Researcher: The target is an unannotated protein from a freshwater metagenome, possibly just one domain of it.

Target sequence: MATVRLRRGAQEDVAKADGSQLSAIANGLKKLQVSPDLRGEALGDNLAGYRKLVLGCRKLRIVYKYDPLEDLVIVIAIGRRRDEEVYKLALSRISDDSADSLGDI

Starting minibinder: SLERARKELYALTEIYNLLAQGVSVEEAIRRVARRFPDMDKATIARDVREAAREIRRYLSRDERERFARRLRQ

Predicted complex (target, then binder):
């Protein structure tokens, strides 16, 4: 089982979610905690080394990185696939790598 | 409300993280209650105990045995 933490940007994405999206996000985070290496799908290109999890509503995705040495999932972005929204968020956030951005969870 | 639902999402994430790290049910209840003082403590206790049961449903037989041993100390 893995520890799951949300970076600051992913926390902001949670703050914008509606009730049905919050339910889907909660279920997705649980899946990453209990099966982080078997869930989701690897991303490529400029997001190589990251993974995505498609949520129950099919329109939301969680973009995350899994560190198997620490058994740690770091959630970078939560958003829609439409217009590559979630992937654009993830790209902008991995270049803005602040050590204290992991705030409270 | 949405604000309450978000707080519960973060509390539940912390609960699962503590149990994943091998923190006992009783200690997880104490830590989550301290971190989320506005949440009802009986609700926290129920959520921790349900999370421990739910984790066992997702684990293999060997993983369930190891997890149960960690919860006992």
């Amino acid at each position: 089982m893995a520890t799951v933490r949300l970076r600051r940007g992913a926390q902001e994405d949670v703050a914008k979610a509606d009730g049905s999206q919050l339910s889907a996000i909660a279920n997705g985070l649980k899946k990453l905690q209990v099966s982080p290496d078997l869930r989701g799908e690897a991303l490529g290109d400029n997001l190589a080394g990251y993974r995505k999890l498609v949520l129950g509503c099919r329109k939301l995705r969680i973009v995350y990185k899994y560190d198997p040495l620490e058994d740690l999932v770091i959630v970078i972005a939560i958003g829609r696939r439409r217009d590559e929204e979630v992937y654009k968020l993830a790209l902008s956030r991995i270049s803005d790598d602040s050590a204290d951005s992991l705030g409270d969870i | 409300s949405l604000e309450r639902a978000r707080k519960e999402l973060y509390a539940l994430t912390e609960i699962y993280n503590l149990l994943a790290q091998g923190v006992s049910v009783e200690e997880a209840i104490r830590r989550v209650a301290r971190r989320f003082p506005d949440m009802d403590k009986a609700t926290i206790a129920r959520d921790v105990r349900e999370a421990a049961r739910e984790i066992r449903r997702y684990l293999s037989r060997d993983e369930r045995e190891r997890f149960a041993r960690r919860l006992r100390q």

Where does the binder sit?

Modeller: Mainly against the target's helical stretch from Gln11 to Val34, reaching also to its first few residues and its last, Ile105. The binder's first helix makes most of the contacts, helped by the third. All structures and outcomes here are computed, with effects inferred from predicted interfaces rather than measured.

Researcher: Take the starting design as the reference. Would you keep or drop the binder substitution glutamate 54 to arginine, in the third helix?

Modeller: Drop it; predicted binding suffers badly. Glu54 forms a salt bridge with the target's Lys30, and the mutant has no reliable docked position. Arginine probably replaces that attraction with repulsion.

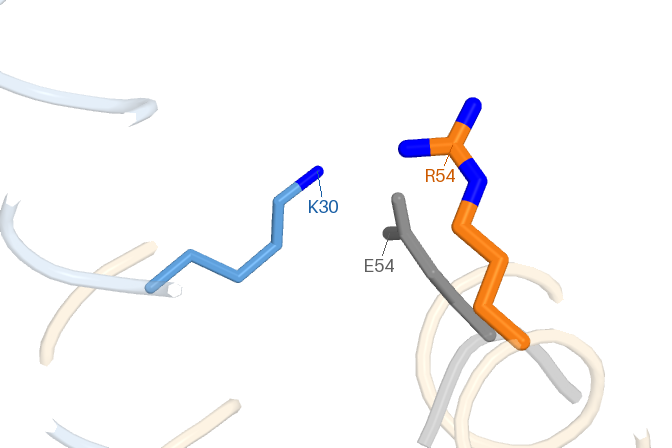
Glutamate 54 to arginine, overlaid on the earlier pose near Lys30, with the old side chain gray, the new orange and target residues blue. The close-ups each come from a single predicted structure, whose polar contacts are dashed; the description keeps to bonds found in a majority of the models.

Researcher: Would asparagine 17 to isoleucine, in the first helix, hurt the binder's grip?

Modeller: Yes, it is predicted to weaken it greatly. Asn17 rests against the target's Thr3 and Val4 and hydrogen-bonds to Val4's backbone and to Gln33. Isoleucine's side chain cannot make those bonds, which may be why no convincing complex emerges.

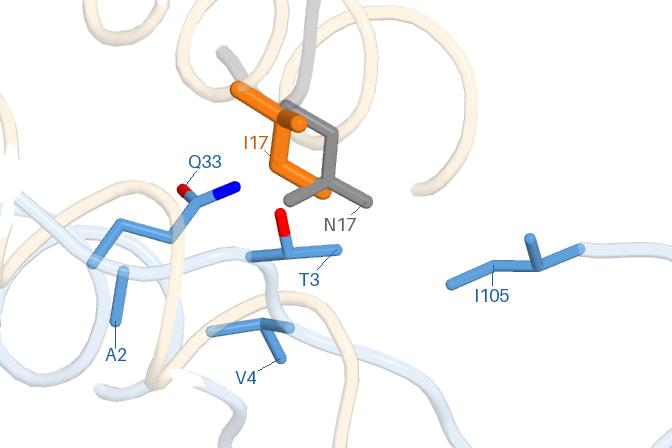
Asparagine 17 to isoleucine, overlaid on the earlier pose near the target's Thr3, Val4 and Gln33.

Researcher: Is binding impaired by arginine 6 to tyrosine, early in that helix?

Modeller: Yes, severely in the prediction. Arg6 lies along the target's Val14, Ala15 and Leu22 and hydrogen-bonds to Ala15's backbone. With tyrosine the placement becomes uncertain; a rigid ring presumably cannot copy that long, flexible chain and its polar tip.

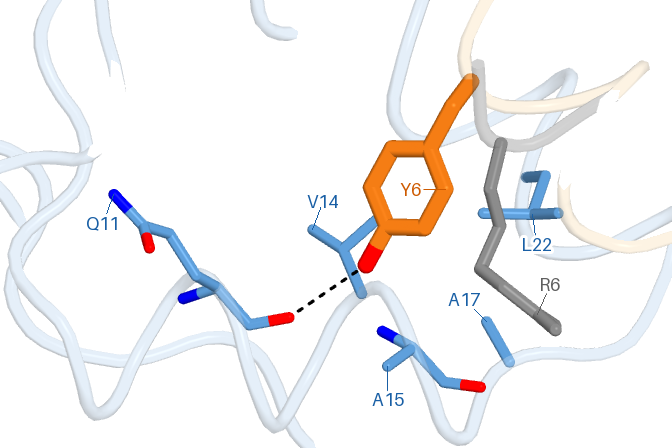
Arginine 6 to tyrosine, with the target's Val14, Ala15 and Leu22.

Researcher: What is the net effect of threonine 13 to valine, midway along the first helix?

Modeller: A predicted gain, so this mutant becomes the reference. Thr13 touches the target's Ile105 and bonds through its backbone to Gln33; Val13 retains only the Ile105 contact. Swapping a hydroxyl for a methyl may suit that nonpolar neighbour, though the contacts alone don't explain the gain.

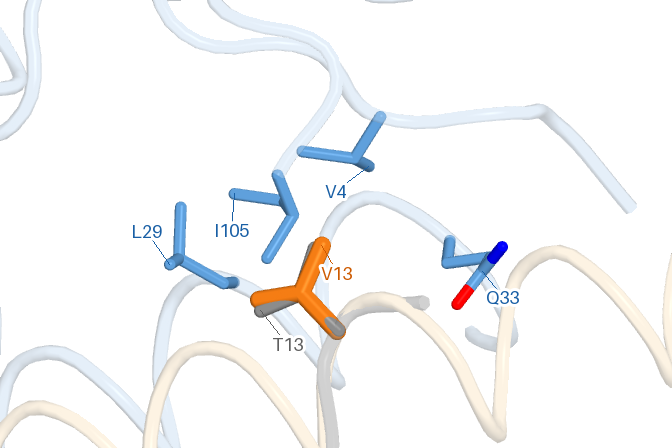
Threonine 13 to valine, with the target's Val4, Leu29, Gln33 and Ile105.

Researcher: Would you keep or drop asparagine 17 to tyrosine?

Modeller: Drop it; modelled binding falls sharply. Asn17 still bonds to the target's Val4 backbone and Gln33 in the reference, while the mutant finds no dependable arrangement. Tyrosine has a hydroxyl, but probably holds it too far out, on too bulky a ring.

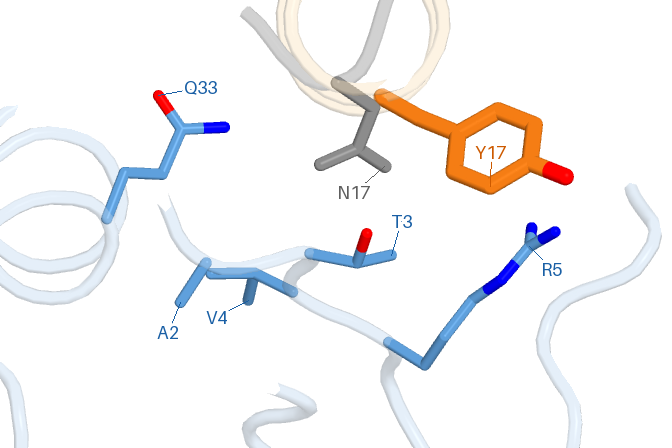
Asparagine 17 to tyrosine, with the target's Thr3, Val4 and Gln33.

Researcher: Would leucine 12 to glutamine, also in the first helix, hurt the grip?

Modeller: No, it is expected to improve it. Leu12 has no consistent partner, whereas Gln12 nestles against the target's Ala26 and hydrogen-bonds to its backbone. The amide seems to put an idle position to work. The reference now carries Val13 and Gln12.

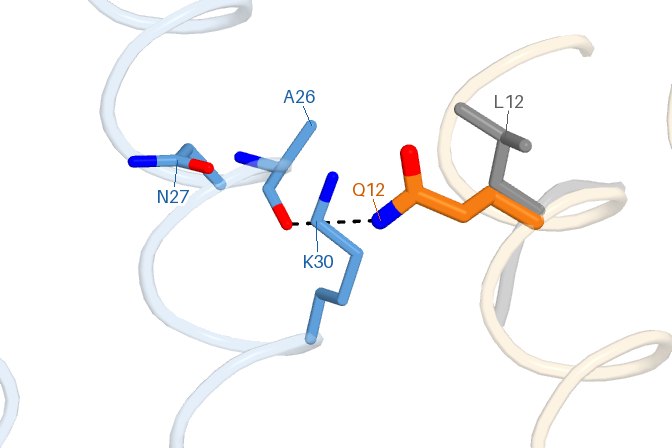
Leucine 12 to glutamine, with the target's Ala26, Asn27 and Lys30.

Researcher: Is binding impaired by glutamine 12 to glutamate?

Modeller: Yes, the prediction is weaker, so Gln12 stays. The bond to the target's Ala26 disappears, and Glu12 only grazes Ala26 and Lys30. Glutamate has the same reach but cannot donate a hydrogen bond to a backbone carbonyl, which likely matters here.

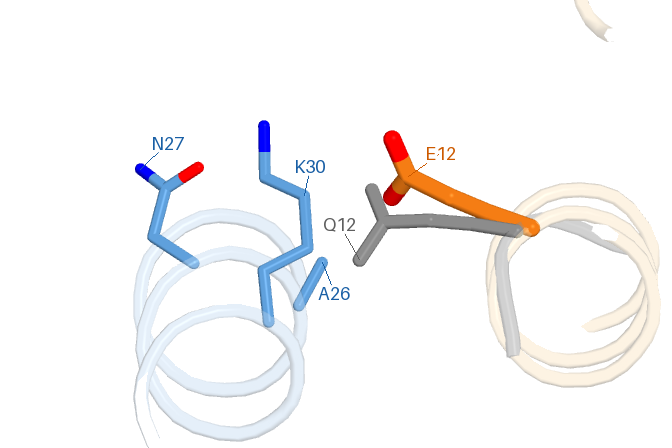
Glutamine 12 to glutamate, with the target's Ala26, Asn27 and Lys30.

Researcher: What is the net effect of leucine 2 to phenylalanine, at the start of the first helix?

Modeller: Essentially none is predicted, and Leu2 stays. Leucine touches the target's Asp18, and the larger ring adds Gly19 and Leu22. Extra contact at this end apparently buys little.

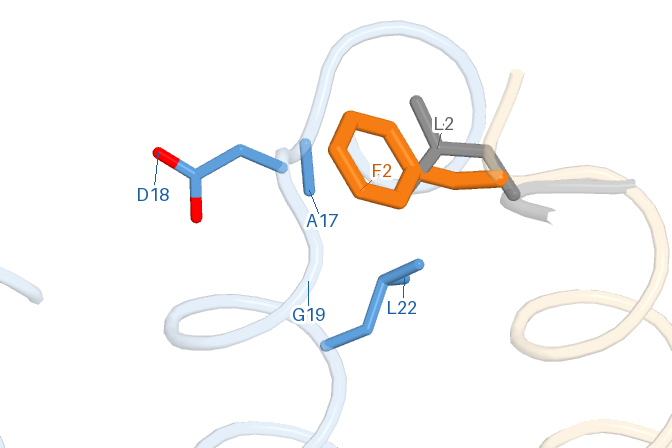
Leucine 2 to phenylalanine, with the target's Asp18, Gly19 and Leu22.

Researcher: Would you keep or drop arginine 35 to tyrosine, in the second helix?

Modeller: Either way; computed binding hardly shifts, so the reference stands. Arg35 leans on the target's Ile105, while Tyr35 makes no lasting contact. That interaction looks dispensable.

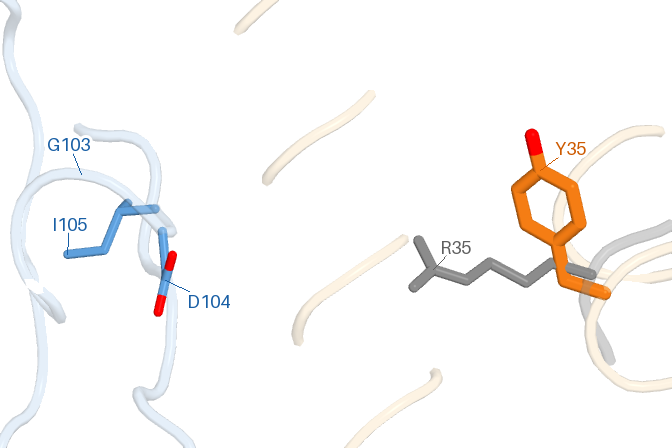
Arginine 35 to tyrosine, with the target's Asp104 and Ile105.

Researcher: Would alanine 20 to serine, late in the first helix, hurt the grip?

Modeller: No, predicted binding holds steady, and the reference is unchanged. Both small side chains sit against the target's Met1, and serine's hydroxyl gains no bond. Elsewhere, the binder's Val13 backbone bonds to the target's Gln33, while Gln12 loses its packing against Ala26.

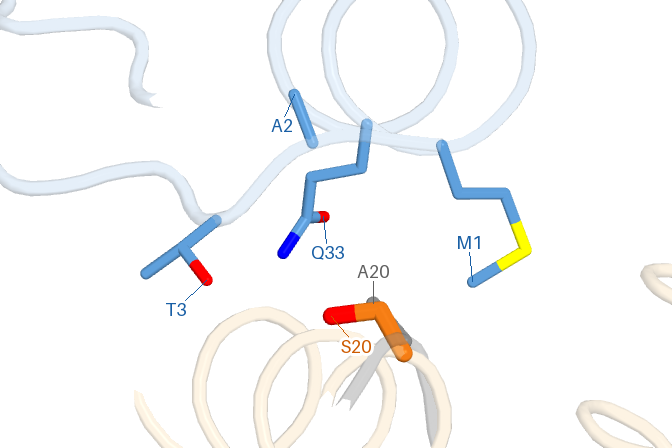
Alanine 20 to serine, with the target's Met1, Ala2 and Gln33.

Researcher: Is binding impaired by valine 13 to leucine?

Modeller: No, it is preserved in the model, and Val13 stays. In the current reference, valine only brushes the target's Val4, Leu29 and Gln33. Leucine reaches Val4 properly, but the binder's Gln12 stops packing against Ala26. Either nonpolar side chain seems acceptable.

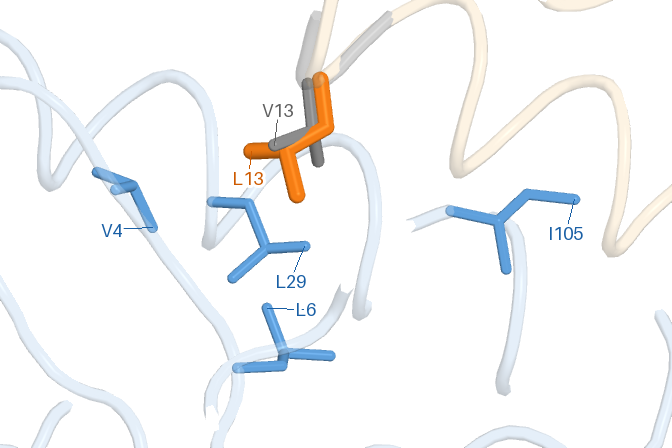
Valine 13 to leucine, with the target's Val4, Leu6 and Leu29.

Researcher: What is the net effect of asparagine 17 to serine?

Modeller: A large predicted loss, so Asn17 stays. Serine merely skims the target's Thr3, Val4 and Gln33, without asparagine's hydrogen bonds, and a new bond from the binder's Val13 backbone to Gln33 doesn't compensate. With isoleucine and tyrosine also faring badly, the position seems to need the amide's particular reach and bonding.

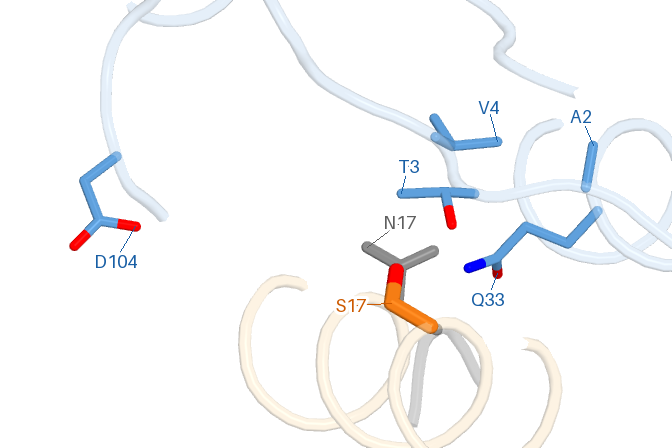
Asparagine 17 to serine, with the target's Thr3, Val4 and Gln33.

Researcher: Would you keep or drop glutamine 12 to asparagine?

Modeller: Drop it; binding is expected to suffer. Gln12 bonds to the target's Ala26 backbone, but Asn12 holds no stable contact. It offers the same amide on a chain one carbon shorter, so it probably falls short.

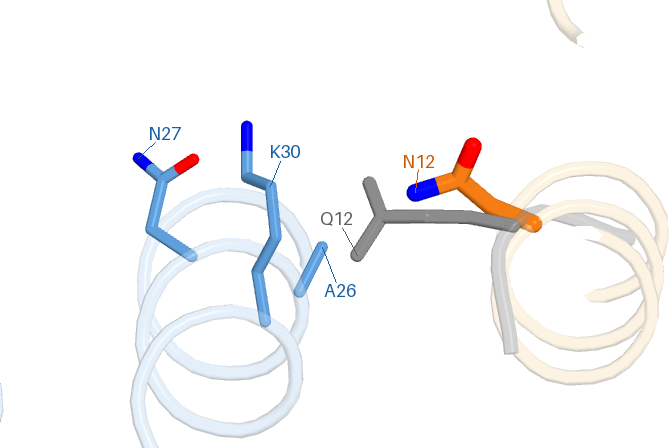
Glutamine 12 to asparagine, with the target's Ala26, Asn27 and Lys30.

Researcher: Would glutamate 14 to leucine, in the first helix, hurt the grip?

Modeller: No, modelled binding is about level, and Glu14 stays. Glutamate has no regular target contact, and leucine scarcely reaches the target's Ile105. The binder's Arg35 gains a bond to Ile105's backbone, without evident benefit.

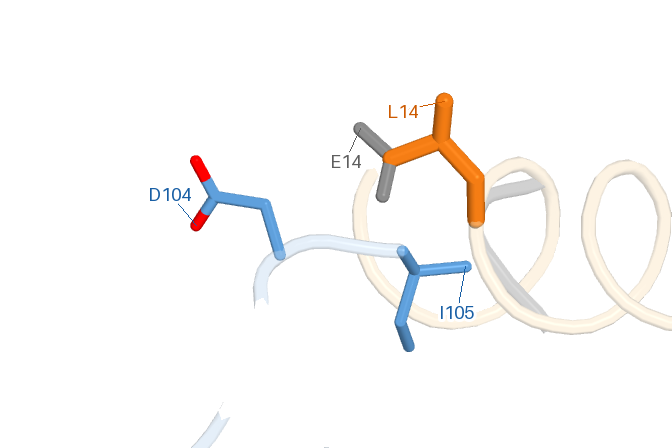
Glutamate 14 to leucine, with the target's Asp104 and Ile105.

Researcher: Is binding impaired by arginine 35 to lysine?

Modeller: No, it is predicted to be preserved, and Arg35 stays. Lysine keeps the charge but loses the contact with the target's Ile105. As with tyrosine, that seems to cost little.

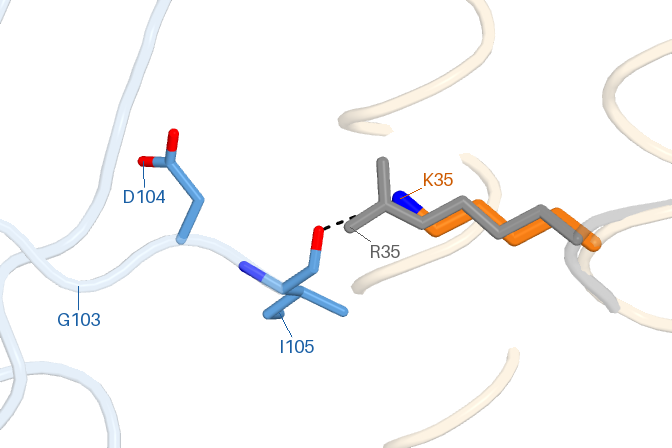
Arginine 35 to lysine, with the target's Asp104 and Ile105.

Researcher: What is the net effect of alanine 20 to asparagine?

Modeller: A gain in predicted binding, making this mutant the reference. Asn20 keeps alanine's contact with the target's Met1 and adds hydrogen bonds to the backbone at Ala2 and Gln33, plausibly reaching where serine cannot. The binder's Val13 now packs against the target's Leu29 and bonds through its backbone to Gln33, while Gln12 loses its packing on Ala26 but keeps the hydrogen bond.

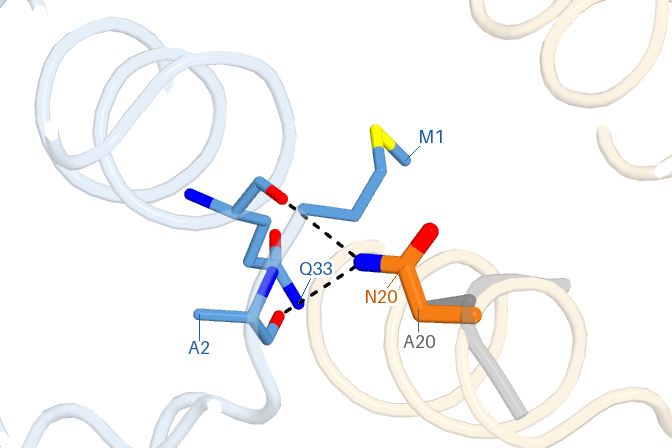
Alanine 20 to asparagine, with the target's Met1, Ala2 and Gln33.

Researcher: Which design comes out best overall?

Modeller: That one, carrying Gln12, Val13 and Asn20. It is predicted to bind far better than the start, with a confidently modelled interface.

Final sequence: SLERARKELYAQVEIYNLLNQGVSVEEAIRRVARRFPDMDKATIARDVREAAREIRRYLSRDERERFARRLRQ

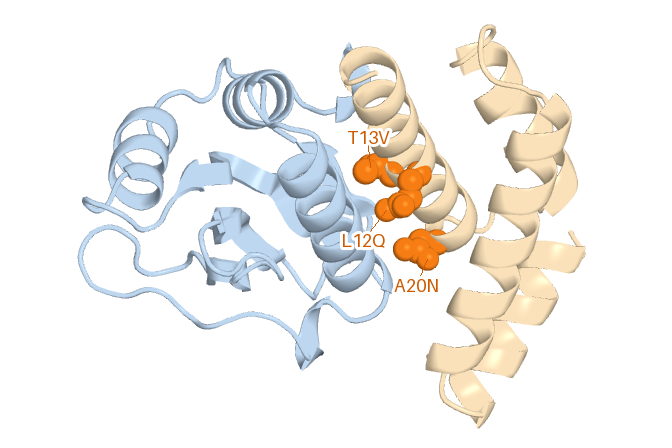
The final complex, target pale blue and binder pale orange, with side chains that differ from the start as orange spheres.

Researcher: What does this target want from a binder?

Modeller: The predictions favor side chains that hydrogen-bond to its backbone at just the right reach: the binder's Arg6 to Ala15, Gln12 to Ala26, Asn17 to Val4, and Asn20 to Ala2, with the asparagines also engaging the target's Gln33. They favor a nonpolar valine or leucine at binder position 13, and glutamate at 54 opposite the target's Lys30. The binder's Leu9, Tyr10, Tyr16, Ile55 and Tyr58 supply packing, though no mutant tests them. Binder positions 2, 14 and 35 tolerate the substitutions tried. The predictions argue against reversing the charge at 54, putting tyrosine at 6, shortening the amide at 12 or making it an acid, and, most consistently, replacing Asn17.